# Editing a nanobody against a bacterial DUF493 protein

The target is a bacterial protein containing a DUF493 domain. Its site is made mostly of β-strands and neighbouring loops, mixing hydrophobic, polar and charged side chains.

Target sequence: MTTQPPDPKLTMVYPCAWVFKVIGADPAALRAAAAEVFGDTPCAISTSNSSRTGRYHCLNLQVAVADEATRQTFHHQLKQHAAVKLVL

Starting nanobody: QVQLVESGGGLVQAGASLRLSCAASGSISDIEFGLMGWYRQAPGKQRELVAAIDTDGTILNYADSVKGRFTISRDRAKNMVYLQMNSLKPEDTAVYYCNFQWLTDDDPGNSWGQGTQVTVSS

In silico complex, binder last:
């Protein structure tokens, strides 16, 4: 069996950036949910497409996460928030 | 409904490569948002995200433990999602599942494949 050499090194340093994609009916409420969940953790927010009917909006939330447990906690808290219809 | 079928798993030695494939089929029109991903579950552990790619082809995330070794990609025309796994380690041993999460109008949807076993021996 042939062992392949590693790919060119991608340097990953914690904390590292993670992107949560959240979808909901009210973009202001989505921003409020991000503020509530992330607290003092800096979050870069960018908009994505609305739904074709204009009923839903999508935000990309980029945050620095310290570890897998923190990432899973943020995901769970976003998923449980009333303003968030779906976390991708 | 979307049906997902994984393939490409097997038994390999540490340092080897495998390519997993996920074929998506079914009749869901008007998908507005979607995310396809690979997850894995080792015995006695919770299922964890490995890699995710949205329906526009944007790679969103990789799990830290696989960064630099695994690459997610998709073929939109064939409704396929791939996971290229290089430099496999015994710690990568798990059942790997393809997942599709989507939103149409008011209906969120979620589909899982049956899983494919990857076993990496030392």
């Amino acid at each position: 069996m042939t062992t392949q050499p590693p790919d060119p090194k991608l340097t990953m340093v914690y904390p590292c950036a993670w992107v949560f994609k959240v979808i909901g009916a009210d973009p202001a409420a989505l921003r409020a949910a991000a503020a509530e969940v992330f607290g003092d953790t800096p979050c870069a927010i960018s908009t994505s497409n609305s739904s074709r009917t204009g009923r839903y909006h999508c935000l990309n939330l980029q945050v620095a996460v310290a570890d897998e447990a923190t990432r899973q906690t943020f995901h769970h808290q976003l998923k449980q928030h009333a303003a968030v219809k779906l976390v991708l | 409904q979307v049906q997902l079928v994984e393939s490409g798993g097997g038994l390999v030695q540490a340092g080897a490569s495998l390519r997993l494939s996920c074929a998506a089929s079914g009749s869901i029109s008007d998908i507005e948002f979607g995310l396809m991903g690979w997850y894995r579950q080792a015995p006695g552990k919770q299922r964890e995200l490995v890699a995710a790619i949205d329906t526009d082809g944007t790679i969103l995330n990789y799990a830290d433990s696989v960064k630099g070794r695994f690459t997610i990609s998709r073929d939109r025309a064939k409704n396929m999602v791939y996971l290229q796994m290089n430099s496999l380690k015994p710690e990568d041993t798990a059942v790997y599942y393809c997942n599709f999460q989507w939103l149409t109008d008011d209906d969120p949807g979620n589909s899982w494949g049956q899983g494919t076993q990857v076993t990496v021996s030392s």

At the start, the binder's Phe33 and Leu103 rest on target Ile23, its Leu35 and Gln101 on target Leu88, and its Leu49 and Asn61 on target Trp18. Numbering is sequential along each chain, not an antibody scheme. All structures and binding effects here come from computed models of the complex, not from measurement. Each variant is made from, and compared with, the best design so far, called the incumbent.

## 1. Positions 32, 33 and 56

What follows from changing glutamate 32 to arginine, phenylalanine 33 to isoleucine and aspartate 56 to glutamate?

The variant is predicted to bind far better and becomes the incumbent. In a shifted pose, CDR1's Arg32 lies against target Asn49 and Arg52 and hydrogen-bonds to Asn49 and the Ser50 backbone, whereas glutamate rested on Ser51. Ile33 keeps the phenylalanine's partners and adds target Tyr56. In CDR2, the longer Glu56 bonds to target Ser48 and the Asn49 backbone, where aspartate had no stable partner. Binder Asp105 also gains bonds to target Ser51 and Thr53. Closer polar pairing with this loop probably helps, but no single edit can be credited.

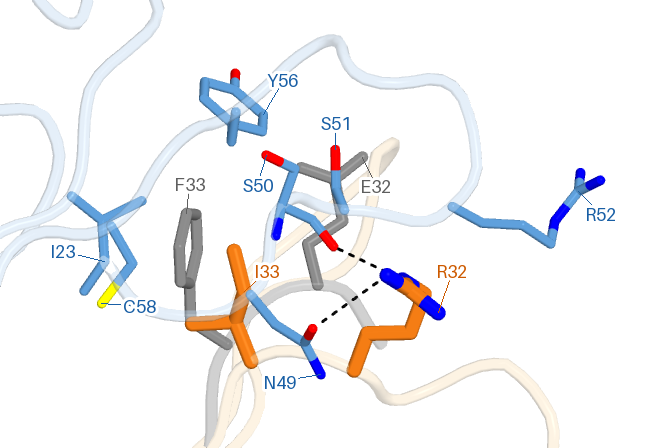
Phenylalanine 33 to isoleucine and glutamate 32 to arginine, with the old binder laid onto the new pose, old side chains gray, new ones orange and target residues, including Ile23, Asn49 and Arg52, blue. Dashes in these pictures mark polar contacts in a single prediction; some don't hold up in repeat predictions, and the text doesn't count them.

## 2. Positions 30, 54 and 60

How do aspartate 30 to glutamate, aspartate 54 to glycine and leucine 60 to threonine fare together?

Predicted binding is about the same, so the incumbent stays. Glu30 preserves a salt bridge to target Arg52. Gly54 gives up the bridge to target Lys21, and Thr60 loses the leucine's contact with target Val19 and Lys21. However, binder Glu56 now pairs with that lysine and binder Ile59 meets the valine, which may compensate.

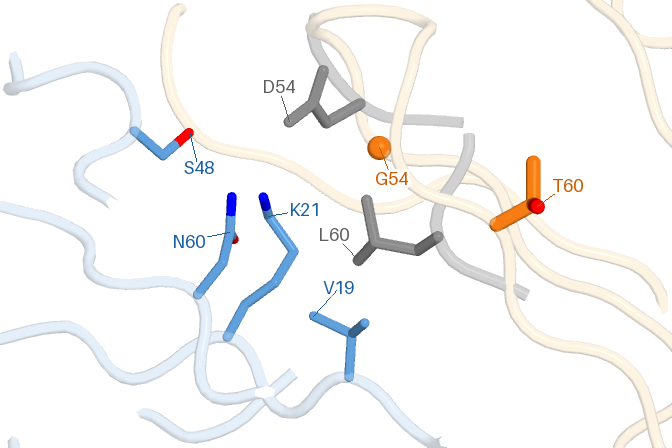
Aspartate 54 to glycine and leucine 60 to threonine, beside target Val19, Lys21, Ser48 and Asn60.

## 3. Position 107

What does aspartate 107 to glutamate do in CDR3?

It brings a predicted gain and is carried forward. Neither side chain holds a lasting contact with the target, so the contacts do not explain the result.

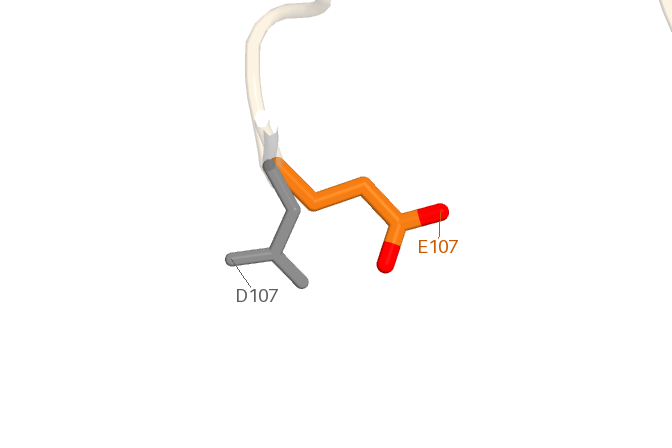
Aspartate 107 to glutamate, with no target residue near enough to draw.

## 4. Position 103

How does CDR3 respond to leucine 103 to glutamine?

Predicted binding holds level, and leucine stays. Glutamine lies against the same target residues, Ile23, Tyr56 and Lys85, suggesting that its methylene groups can stand in for leucine despite the polar tip.

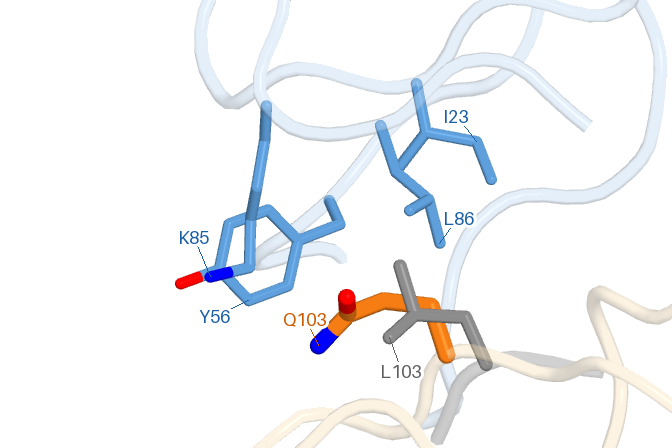
Leucine 103 to glutamine, among target Ile23, Tyr56, Lys85 and Leu86.

## 5. Position 61

What is the effect of asparagine 61 to tyrosine in CDR2?

There is no clear predicted change, and the edit is dropped. Tyrosine still meets target Trp18 but lacks asparagine's hydrogen bond to the target Val19 backbone. The pose moves, and binder Asp64 leaves target Val13. Aromatic contact with the tryptophan may offset these losses.

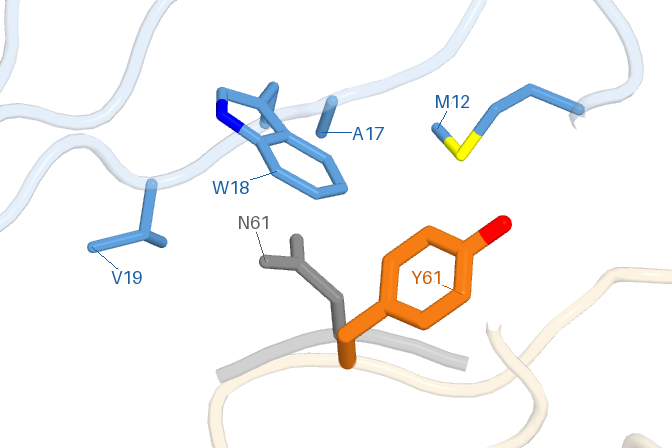
Asparagine 61 to tyrosine, near target Met12, Ala17, Trp18 and Val19.

## 6. Positions 35, 61 and 103

What comes of combining leucine 35 to phenylalanine, asparagine 61 to serine and leucine 103 to valine?

This variant is predicted to bind worse and is set aside. Phe35 keeps contact with target Leu88. Ser61 stays on target Trp18 without the bond to Val19, and the shorter Val103 no longer reaches target Lys85. As the pose shifts, binder Ile33 also loses target Tyr56. The shortened side chains are plausible causes, but their effects cannot be separated.

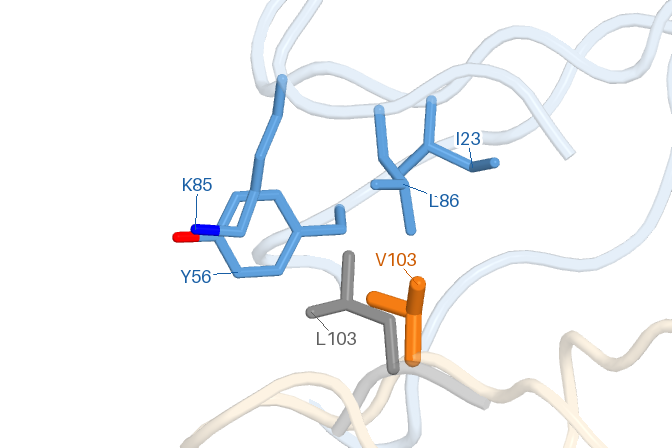
Leucine 103 to valine, with target Ile23, Tyr56, Lys85 and Leu86.

## 7. Position 34

How does glycine 34 to glutamine fare in CDR1?

The predicted loss is large, so glycine remains. Both residues only graze target Lys21 and Leu88, but neighbouring binder Ile33 loses contact with target Asn49 and Cys58. Glycine may permit a backbone shape or close fit that positions its neighbour.

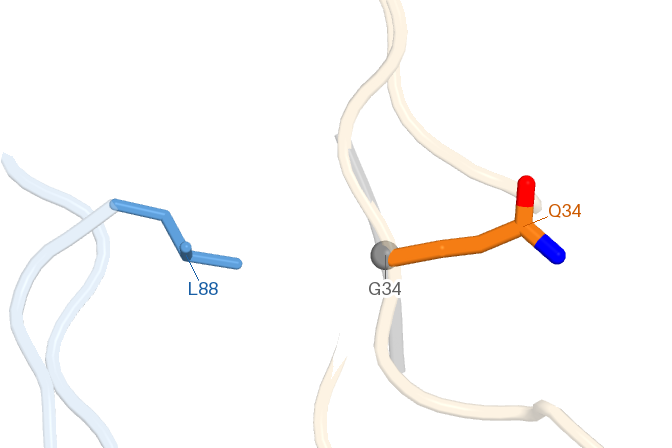
Glycine 34 to glutamine, beside target Leu88.

## 8. Position 61

What happens on changing asparagine 61 to glycine?

The variant is predicted to bind better and takes over as incumbent. Glycine gives up the hydrogen bond to target Val19 and only brushes Ala17 and Trp18. In the shifted pose, though, binder Leu60 forms a backbone-to-backbone hydrogen bond with target Val19, and framework Lys67 meets target Cys16. Binder Ile33 loses target Tyr56 and Cys58, and binder Asp64 loses target Val13. Removing the side chain probably lets the CDR2 backbone pair with the target strand, outweighing those losses.

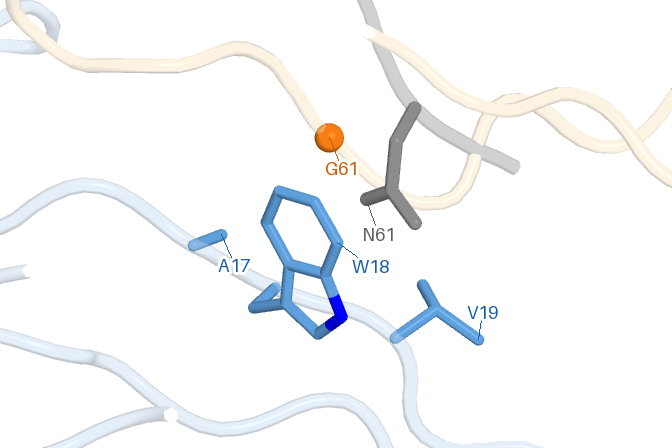
Asparagine 61 to glycine, next to target Ala17, Trp18 and Val19.

## 9. Position 108

What does proline 108 to threonine do in CDR3?

It leaves predicted binding much as it was and is not kept. Either residue merely skims target Leu86, consistent with a peripheral position.

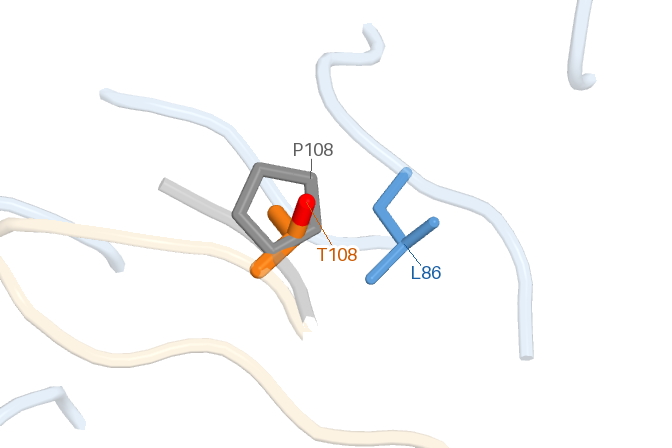
Proline 108 to threonine, near target Leu86.

## 10. Position 59

How does isoleucine 59 to valine in CDR2 compare?

The two designs are predicted to bind about equally, so the incumbent stands. Both residues make only glancing contact with target Val19, and the missing carbon seems to matter little.

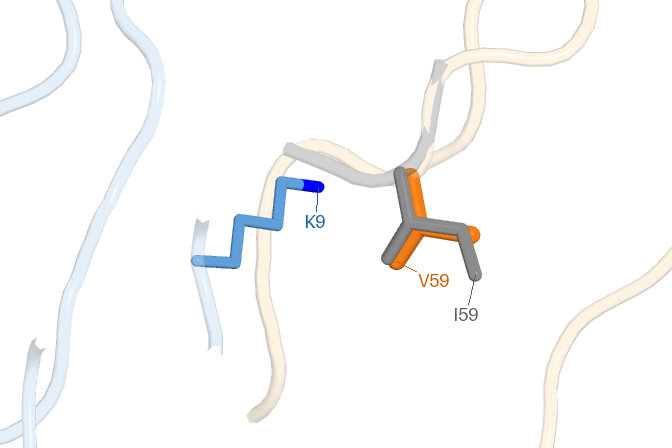
Isoleucine 59 to valine, with target Lys9.

## 11. Position 103

What follows from leucine 103 to arginine?

The variant is predicted to bind far worse and is discarded. Leucine sits against target Ile23, Tyr56 and Leu86, whereas the arginine variant cannot be placed reliably, leaving its contacts unknown. A long, positive side chain may fit poorly in a largely hydrophobic patch that accepted neutral glutamine.

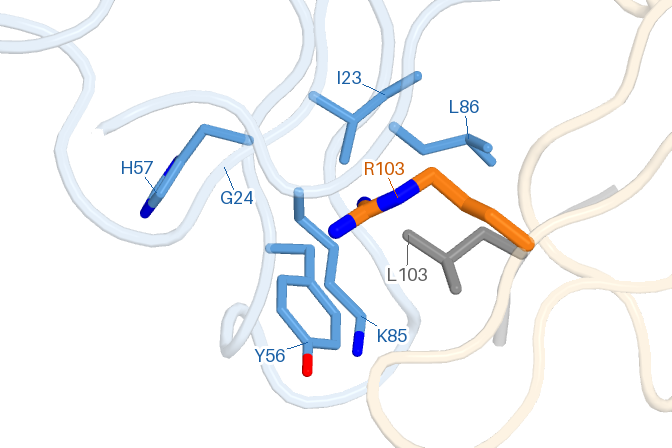
Leucine 103 to arginine, laid onto the earlier design's pose, near target Ile23, Tyr56, Lys85 and Leu86.

## 12. Position 35

What does leucine 35 to phenylalanine do alone?

Predicted binding is essentially unchanged, and leucine is retained. The ring covers target Leu88 as leucine did. Binder Ile33 regains target Cys58, while binder Lys67 and Asp105 bond to the target backbone at Pro15 and Arg52, respectively. Extra contacts need not add up to a predicted gain.

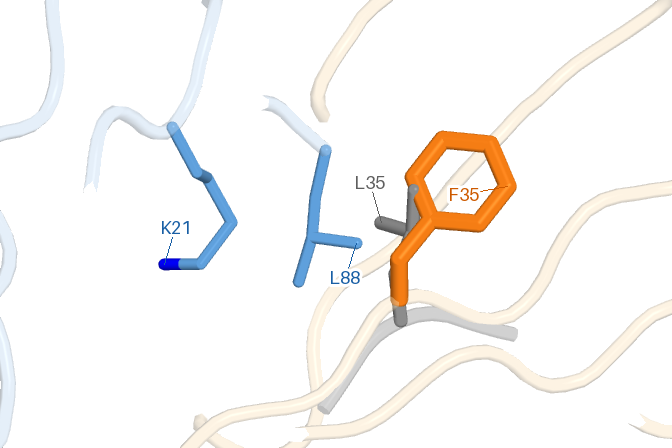
Leucine 35 to phenylalanine, beside target Lys21 and Leu88.

## 13. Position 61

How does glycine 61 to leucine fare?

It causes a large predicted loss, so glycine stays. Leucine settles against target Trp18, which glycine hardly reached, and binder Asp30 and Ile33 pick up contacts. But binder Leu60 loses its backbone bond to target Val19 and its packing against Val19 and Lys21. The added side chain appears to disrupt that strand pairing, seen only with glycine at 61.

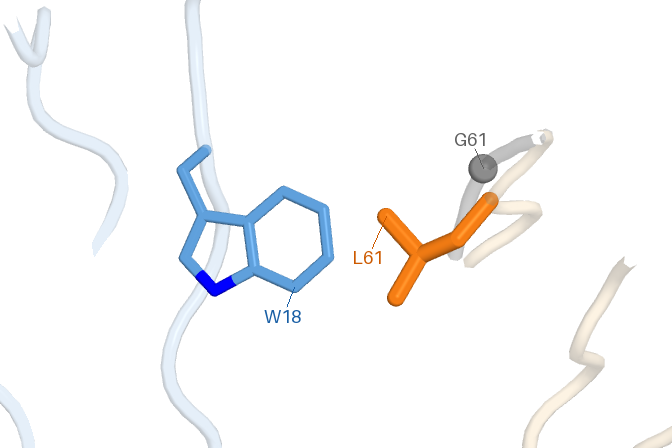
Glycine 61 to leucine at target Trp18, with the old binder laid onto the new pose.

## 14. Position 60

What is the effect of leucine 60 to phenylalanine?

Predicted binding falls sharply, and the edit is rejected. The backbone bond to target Val19 survives, as does contact with Val19 and Lys21, but the ring trades target Trp18 for Phe20. The backbone bond alone seems insufficient, with side-chain fit mattering too.

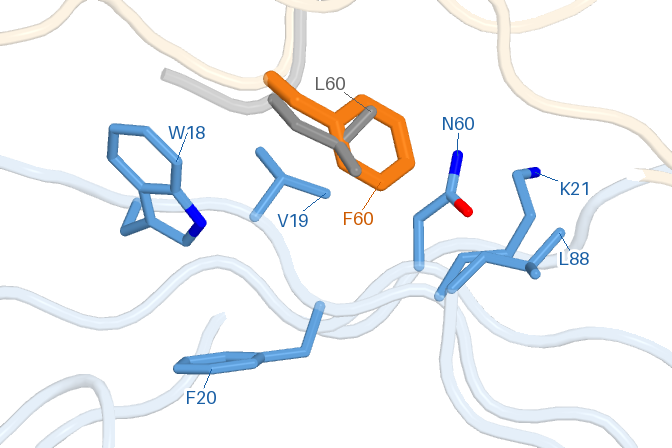
Leucine 60 to phenylalanine, along target Trp18, Val19, Phe20 and Lys21.

## 15. Position 28

What does isoleucine 28 to leucine do in CDR1?

It makes no appreciable predicted difference and is not adopted. Neither isomer engages the target consistently, so there is probably little for the edit to alter.

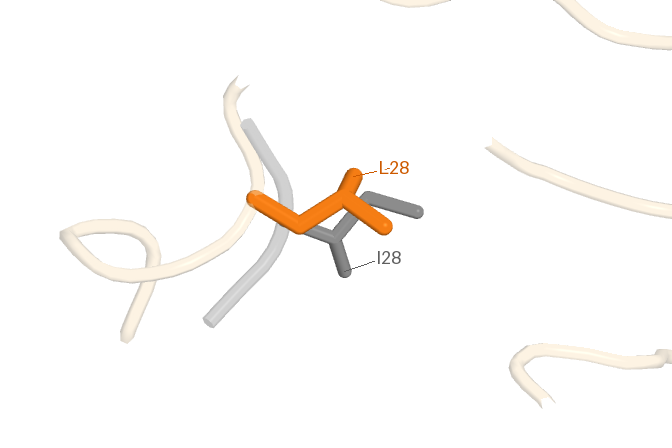
Isoleucine 28 to leucine, with no target residue close enough to show.

## 16. Position 60

What comes of leucine 60 to arginine?

The result is a large predicted loss, and leucine stays. Arginine retains target Trp18, Val19 and the backbone pairing, and adds hydrogen bonds to the target backbone at Val19 and Leu88. Yet it no longer lies against target Lys21. Losing that packing and placing a positive charge near the lysine may cost more than the bonds return.

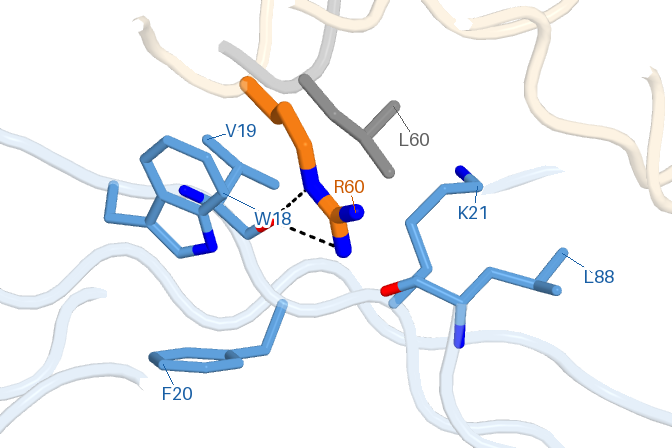
Leucine 60 to arginine, with target Trp18, Val19, Phe20, Lys21 and Leu88.

## 17. Positions 28, 35 and 59

How do isoleucine 28 to leucine, leucine 35 to phenylalanine and isoleucine 59 to valine behave together?

The combination is predicted to bind about as well as the incumbent, which stays. Leu28 remains unengaged, Phe35 keeps target Leu88, and Val59 skims target Val19. Binder Asp30 gains a salt bridge to target Arg52 and binder Ile33 touches target Cys58, but these individually neutral edits show no joint benefit.

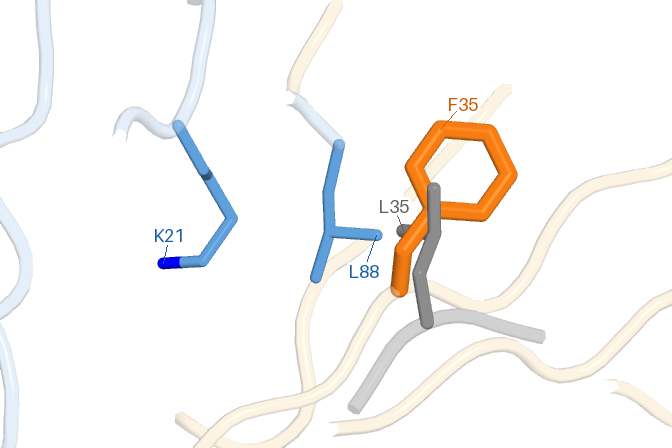
Leucine 35 to phenylalanine in the combined variant, near target Lys21 and Leu88.

## 18. Position 60

What happens with leucine 60 to tryptophan?

The variant is predicted to bind far worse and is dropped. Tryptophan touches target Val19, Lys21 and Asn60 but loses Trp18 and the backbone bond to Val19. The pose shifts and binder Lys67 leaves target Cys16, although binder Asp30 and Arg32 gain loop contacts. The bulky indole probably displaces CDR2 from its place along the strand.

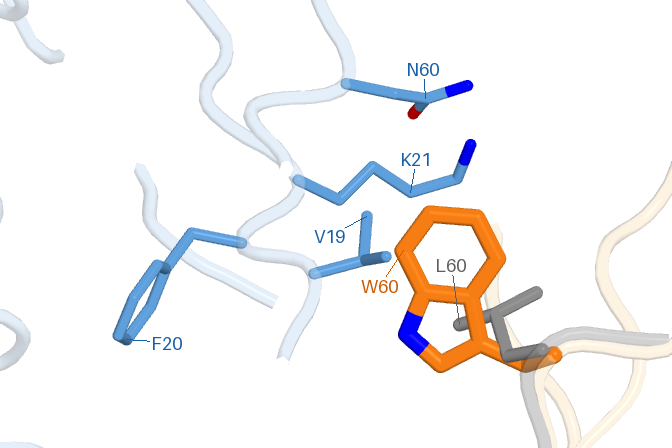
Leucine 60 to tryptophan near target Val19, Phe20, Lys21 and Asn60, with the old binder laid onto the new pose.

## 19. Position 105

How does CDR3 respond to aspartate 105 to alanine?

There is a predicted loss, so aspartate is kept. It hydrogen-bonds to target Ser51 and Thr53 and, through its backbone, to Arg55, while alanine only brushes this loop. Binder Leu103 also loses target Ile23. A new salt bridge from binder Asp106 to target Arg55 apparently cannot replace the missing carboxylate's network.

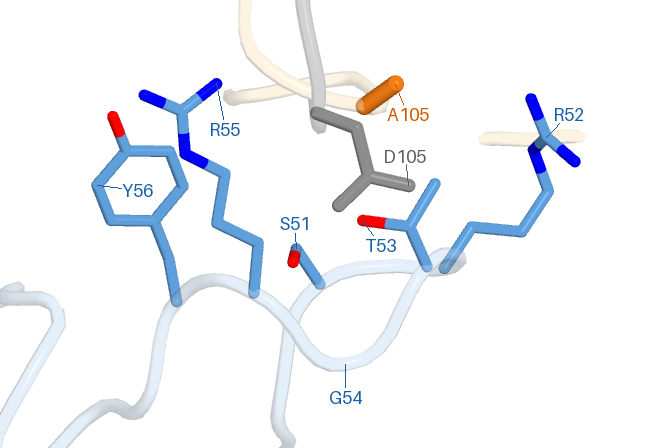
Aspartate 105 to alanine, beside target residues Ser51 through Tyr56.

## What this target wants

The best design overall is variant 8, predicted to bind far better than the start, with a confidently modelled interface. It carries glutamate 32 to arginine, phenylalanine 33 to isoleucine, aspartate 56 to glutamate, asparagine 61 to glycine and aspartate 107 to glutamate.

Its sequence: QVQLVESGGGLVQAGASLRLSCAASGSISDIRIGLMGWYRQAPGKQRELVAAIDTEGTILGYADSVKGRFTISRDRAKNMVYLQMNSLKPEDTAVYYCNFQWLTDDEPGNSWGQGTQVTVSS

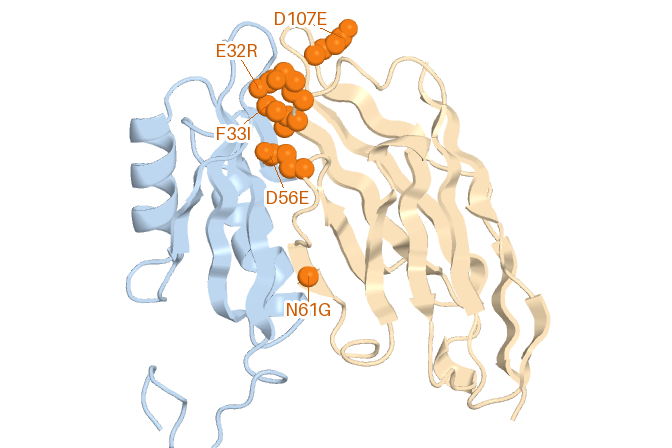
The whole final complex, with the target pale blue, the binder pale orange and side chains that differ from the start as orange spheres.

Along the target strand from Trp18 to Lys21, the predictions favor backbone pairing through binder Leu60, with glycine at 61 and an acid, here Asp54, near the target lysine. Threonine at 60 was tolerated, but only in combination and before that pairing arose.

At the target loop from Ser48 to Arg55, they favor hydrogen-bonding partners: binder Asp105, plus Arg32 and Glu56, whose benefit was seen only jointly with Ile33. Around target Ile23, they favor medium-sized, uncharged side chains, with Ile33 and either leucine or glutamine at 103. Target Leu88 is covered by binder Gln101 and leucine or phenylalanine at 35, while framework Leu49 and Lys67 meet target Trp18 and Cys16. Binder Glu107 is favored without an evident contact.

The predictions argue against aromatic residues or arginine at binder position 60, arginine at 103, alanine at 105, and replacing the glycines at 34 and 61 with side chains such as glutamine and leucine, respectively.